Q: A phenylalanine on a target loop stands out at this site, lying against a nanobody's framework. The target is the ferrous iron transporter FeoA-like domain-containing protein of Corynebacterium flavescens.

Target: MSFLRRAASGDTPAQPLLSLFSIPVGHSCVLQHVGEEFLSRPMRQRMAELGLRAGTHIAICQKTAGGGRVLRIGNTRYAVDKDTSKQLMVAAGEN

Starting nanobody: QVQLVESGGGLVQAGGSLTLSCVASGRTSSTNLNGWFRQAPGKEREFVAAIDTRDGVTNYADSVKGRFTISRDDAKNTVYLQMNSLKPEETAVYYCAALTFSYEGGIIKIHTYWGQGTQVTVSS

Computed backbone of the complex, before any changes:
Amino acid sequence: MSFLRRAASGDTPAQPLLSLFSIPVGHSCVLQHVGEEFLSRPMRQRMAELGLRAGTHIAICQKTAGGGRVLRIGNTRYAVDKDTSKQLMVAAGEN
Amino acid sequence: QVQLVESGGGLVQAGGSLTLSCVASGRTSSTNLNGWFRQAPGKEREFVAAIDTRDGVTNYADSVKGRFTISRDDAKNTVYLQMNSLKPEETAVYYCAALTFSYEGGIIKIHTYWGQGTQVTVSS
């Protein structure tokens, strides 16, 4: 998974876009983008139809076998595989 | 539980054509999209083409529009990529993908299956 590169500074960098894969179980995040490469474009359209769109608040409920995640969005649960979880770009939203 | 096997890769001269095939087996009824991706040495995997299994709508990367055609034979569970007017920079391993959506145990499951890849080499 790659992050957008930034110019180096002498202080802590600003909060970057993270992959959902990096968000710990029990924490929340806000979906910003499904990955920028066309690898995710078909998933982006279908996921939006199912309620996974920019601005969606996502809670990470558990890890699955194979490295995937179970997510909660409102009253709906989703199981996404490892590859999909790496392509969901989020901002940390834990309050 | 979808297995994908690509074939049809090989060596071709610039300007030439190849057809890639991807045979799907297993629980293919939950597949919503089929796609082709490619990865050149030292580069990230990139999208090439996709086809929606329900309505047949296709999408292409800008770099291949007008030269590549994705299609699907539902009876054979096979996805094709016709590649025409190939360029040397299109040398890559080409991967078939299947995006599945299913409802299992009260959870919406979203999973992408990948083939092992087939090498395409375009000589100048």

How do they meet?

A: That residue, F38, touches binder F37 and F47. CDR3 pairs backbone to backbone with target R77, A79 and D81 and covers helical M43, M47 and L50. Numbering is sequential along each chain, not an antibody scheme. All structures and binding changes here are computed, not measured.

Q: Is the binder candidate N32Y/I108P/H111L a gain, a loss or neutral?

A: A large predicted loss, with no reliable pose. Binder I108 hydrogen-bonds to the backbone of target R77 and A79. Proline lacks an amide hydrogen and could break that pairing, though the other substitutions may contribute.

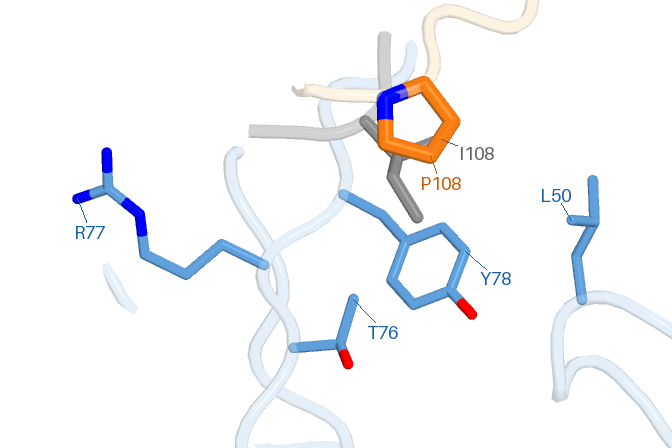
I108P near target L50, T76, R77 and Y78, with the old side chain gray, the new orange and target residues blue. Only one of the repeated predictions is pictured each time, with dashes for its possible hydrogen bonds; the text goes by what most predictions agree on, which may be fewer bonds.

Q: Does T31D strengthen the binder's hold?

A: Yes, predicted binding strengthens, and this becomes the reference, the design that substitutions build on. In CDR1, T31 has no lasting contact, whereas aspartate forms a salt bridge with R46 on the target helix. That charge pairing probably explains the gain.

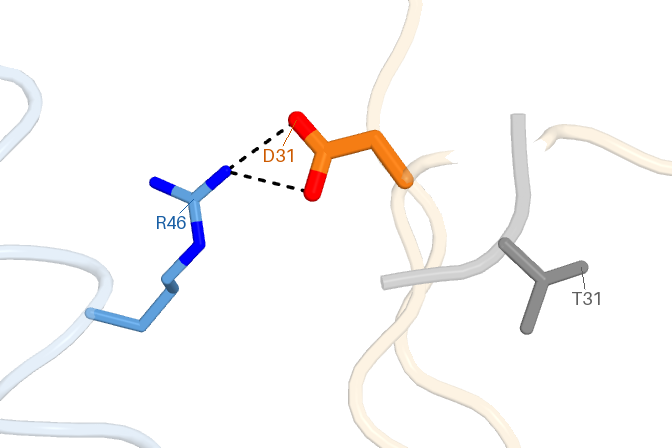
T31D beside target R46.

Q: What does D52V/N59I do to binding?

A: It reduces modelled binding. These CDR2 residues originally just graze target R46 and P42. Both replacements rest against P42, and isoleucine also meets target S40. The added packing does not explain the decline.

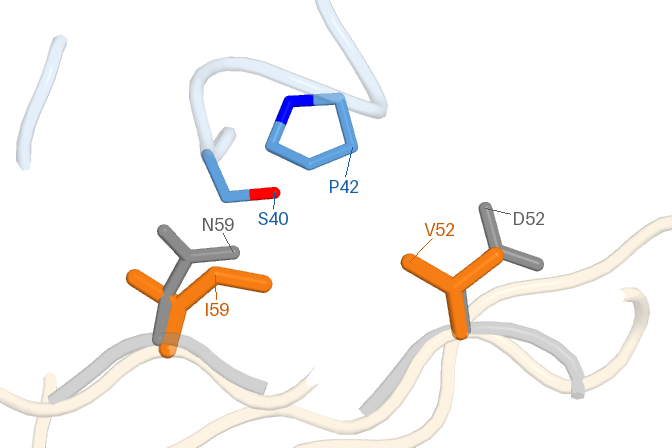
D52V/N59I near target S40 and P42, with the old binder laid onto the new pose.

Q: Is R54L a stronger binder than the reference?

A: No, it is predicted to be far weaker. R54 in CDR2 lies against target R46, despite their like charges, and forms a salt bridge with target E49. Leucine only brushes R46, so losing the bridge and packing apparently outweighs any relief from repulsion.

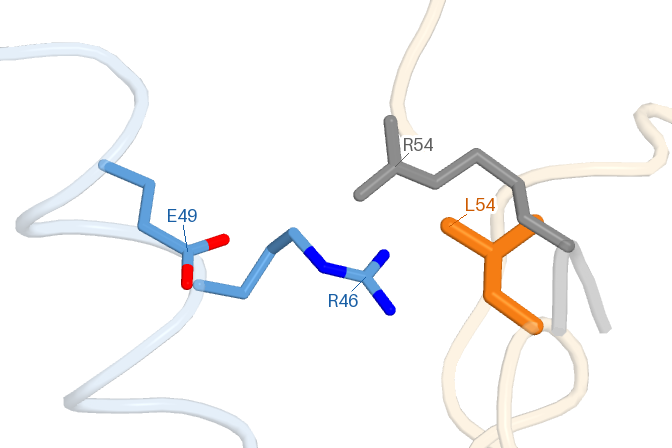
R54L with target R46 and E49.

Q: Would I108V make the binder better?

A: Probably not; computed binding looks unchanged, so I108 stays. Valine keeps the CDR3 backbone bonds and contact with target Y78, and also touches L50. Both side chains are beta-branched, which plausibly suits strand pairing.

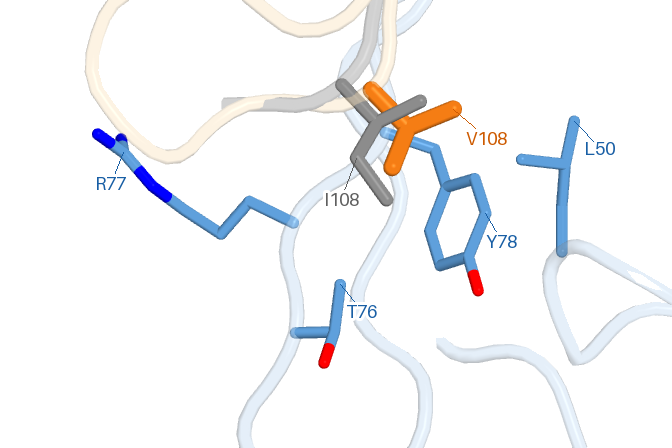
I108V among target L50, T76, R77 and Y78.

Q: Is T112R deleterious?

A: No, it is predicted neutral and is not kept. In CDR3, arginine retains the backbone bond to target D81. It trades a hydrogen bond to target T84 for one to the F38 backbone, packing against F38 and L39, and a salt bridge with D83. A richer set of contacts need not mean a better design.

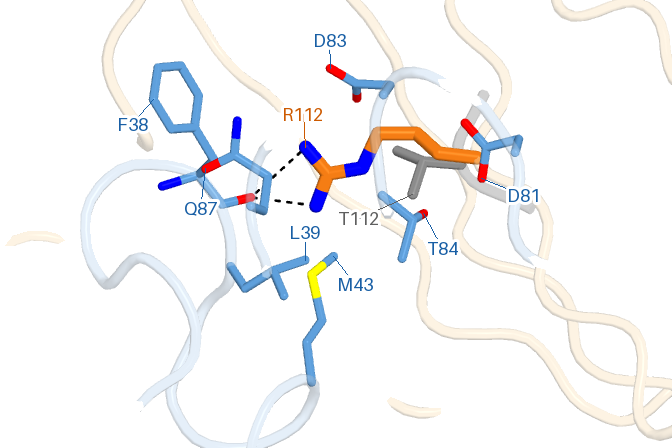
T112R with target F38, L39, D81, D83 and T84.

Q: How would you label D31W/R54L/I108D: gain, loss or neutral?

A: A large computed loss, without a dependable pose. The candidate removes the side chains bridging to target R46 and E49 and puts a charge where isoleucine meets target Y78. R54L is damaging alone, so the others' shares are unclear.

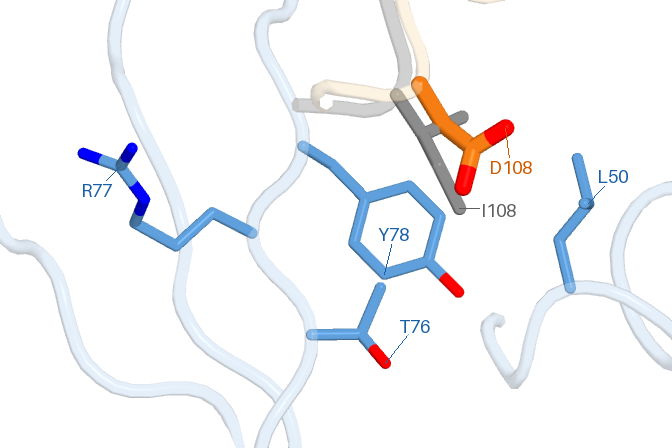
I108D near target L50, T76, R77 and Y78.

Q: Does L33Q/R54E/I108V tighten the grip?

A: No, predicted binding weakens. Binder position 33, in CDR1, leaves target P42 and M43 for F38, L39 and hydrogen bonds with S40. Glutamate at 54 loses the bridge to target E49, while valine keeps the strand pairing. Since I108V alone is neutral, suspicion falls on the other two.

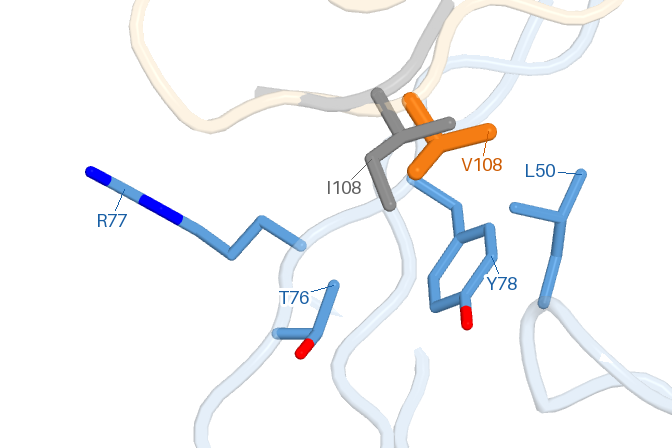
I108V beside target L50, T76, R77 and Y78.

Q: What is the consequence of R54G/I108P/H111R?

A: Greatly reduced binding is predicted, and no trustworthy pose emerges. Glycine cannot bridge to target E49, proline may disrupt the strand pairing, and arginine replaces a histidine lying against target D81. Their effects cannot be separated.

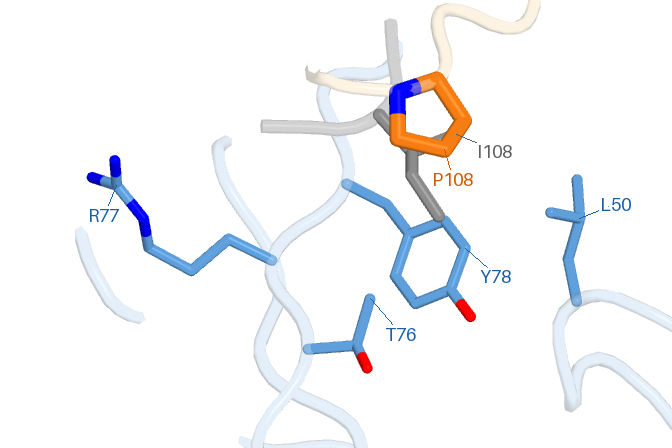
I108P with target L50, T76, R77 and Y78.

Q: Does L33P/I108M bind more strongly than the reference?

A: No, more weakly in the prediction. Proline gives up the leucine's contacts with target P42 and M43. Methionine preserves the backbone bonds and touches target L50 and Y78, making proline the likelier cause, although neither is isolated.

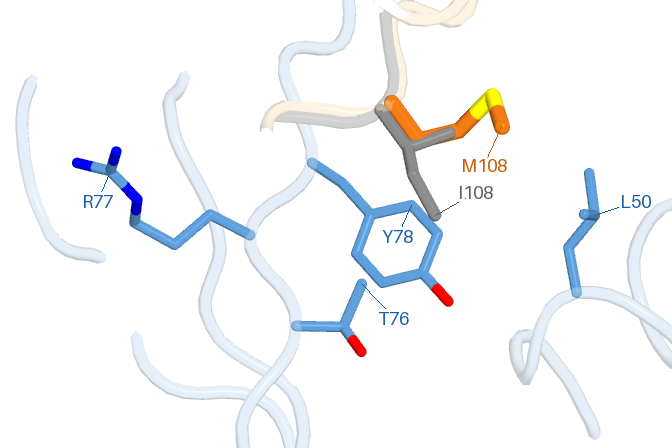
I108M near target L50, T76, R77 and Y78.

Q: Would I107P/H111N improve the binder?

A: Probably, yes; predicted binding improves, and this becomes the reference. In CDR3, position 107 still lies along target R77, Y78 and A79, and 111 against D81, so the contacts offer no explanation. Proline might stiffen the loop beside the paired backbone, but either substitution could be responsible.

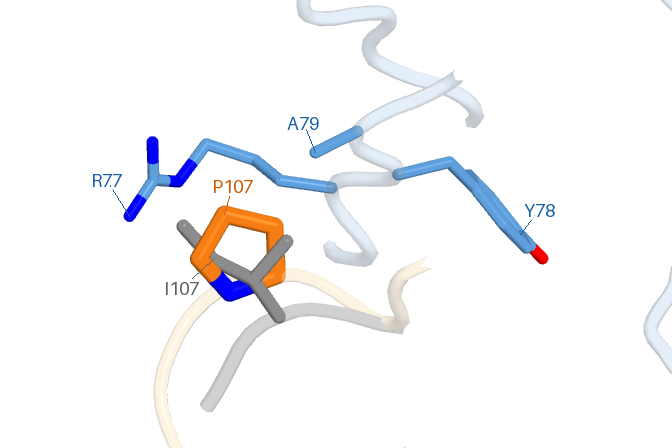
I107P against target R77, Y78 and A79.

Q: Is R54K/Y103T/I108R harmful to binding?

A: Yes, severely so in the prediction. Lysine fails to keep the bridge to target E49, and CDR3 position 103 loses touch with target L50. Binder R108 keeps its backbone bonds but brings charge against target T76 and Y78, while binder I110 loses target M47. Any of these could contribute.

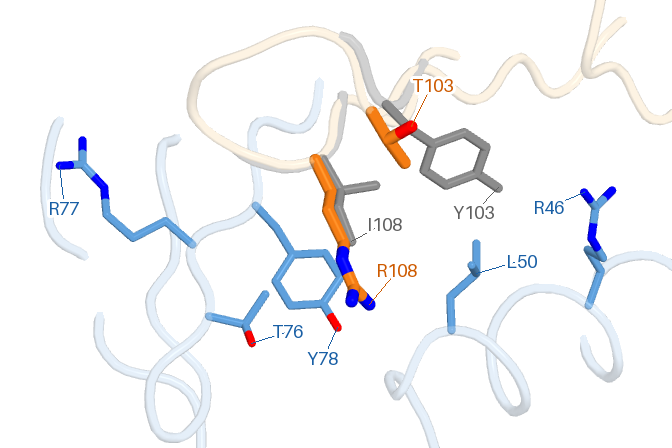
Y103T/I108R with target R46, L50, T76, R77 and Y78.

Q: Gain, loss or neutral for L99F/F101I/I110M?

A: A predicted gain, and the new reference. In CDR3, F99 reaches beyond target M43 to F38, L39, M47 and T84. I101 keeps target L50 and exchanges R46 for M43. M110 keeps its backbone bonds and target M47 and V80, exchanging T84 for L52.

The pose shifts, bringing binder L33 and F47 onto target F38, while binder D52 loses a salt bridge with R46 and binder R54 stops packing there. Fuller coverage of the hydrophobic surface plausibly explains the gain, with credit belonging to the set.

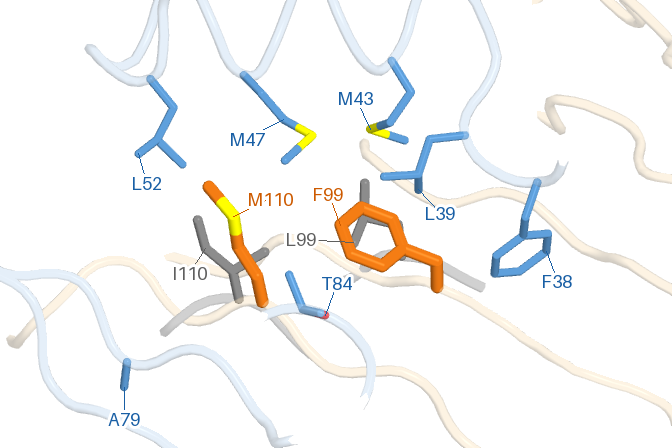
L99F/I110M among target F38, L39, M43, M47, L52 and T84.

Q: Does V57I/G106S/P107I strengthen the hold?

A: No, modelled binding stays roughly level, and the reference stands. Position 57 in CDR2 still touches target P42, serine in CDR3 merely grazes target R77, and isoleucine keeps proline's contacts. This suggests proline at 107 is not essential here.

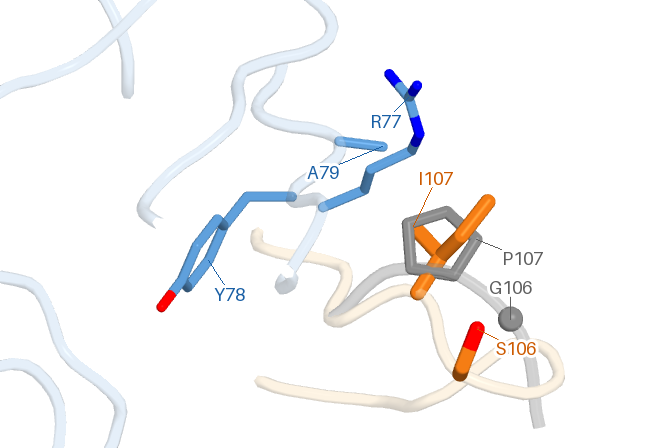
G106S/P107I beside target R77, Y78 and A79.

Q: How would you summarise D52V/M110N?

A: Reduced predicted binding, in a different pose. Binder position 52 abandons its hydrogen bond to target S40 for contacts with L18 and M89. Position 110 loses its packing and strand pairing, only skimming target H33. Polar asparagine probably suits the hydrophobic patch poorly, though D52V may contribute.

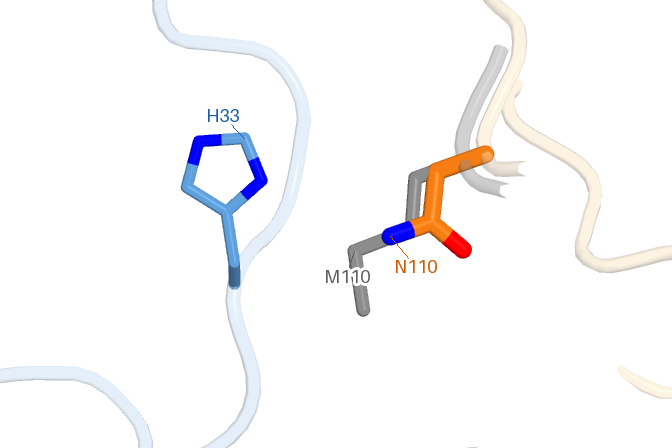
M110N near target H33, with the old binder laid onto the new pose.

Q: Is D52Y stronger than the reference?

A: No, it is predicted to be equivalent and is not kept. Tyrosine replaces the hydrogen bond to target S40 with packing against P42 and M43, perhaps an even trade.

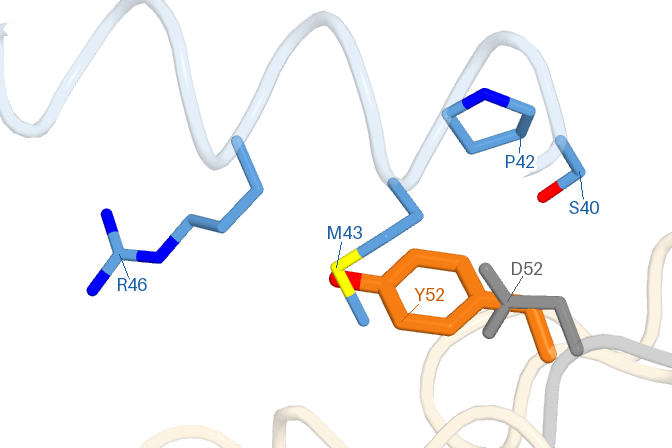
D52Y with target S40, P42, M43 and R46.

Q: Which design is best overall?

A: The candidate carrying T31D/L99F/F101I/I107P/I110M/H111N, predicted to bind far better than the start, with a confidently modelled interface.

Its sequence: QVQLVESGGGLVQAGGSLTLSCVASGRTSSDNLNGWFRQAPGKEREFVAAIDTRDGVTNYADSVKGRFTISRDDAKNTVYLQMNSLKPEETAVYYCAAFTISYEGGPIKMNTYWGQGTQVTVSS

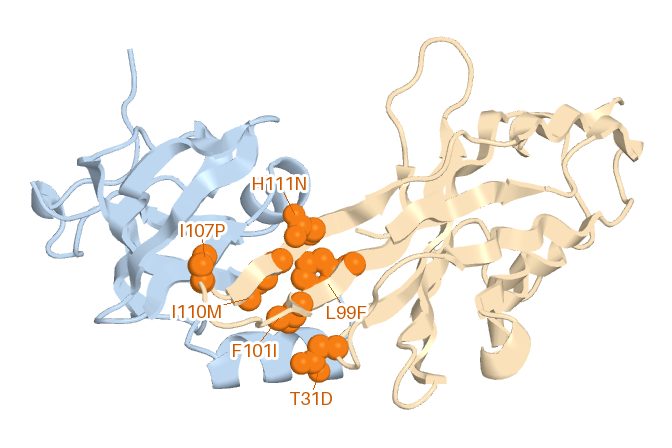
The whole final complex, with the target pale blue, the binder pale orange and substituted side chains as orange spheres.

Q: What does this target want from a binder?

A: The predictions favor a CDR3 whose backbone at 108 and 110 pairs with target R77, A79 and D81, with isoleucine or valine at 108 against Y78. They favor hydrophobic side chains at binder 99, 101 and 110 over target M43, M47, L50 and V80, and binder L33, F37, F47 and F99 around target F38. An acidic residue at binder 31 suits target R46.

They also favor keeping arginine at binder 54, although its bridge to target E49 is not evident in the final design. Leucine there is best avoided. On the weaker evidence of combined substitutions, so are proline or charge at binder 108, asparagine at 110, valine at 52, and proline or glutamine at 33.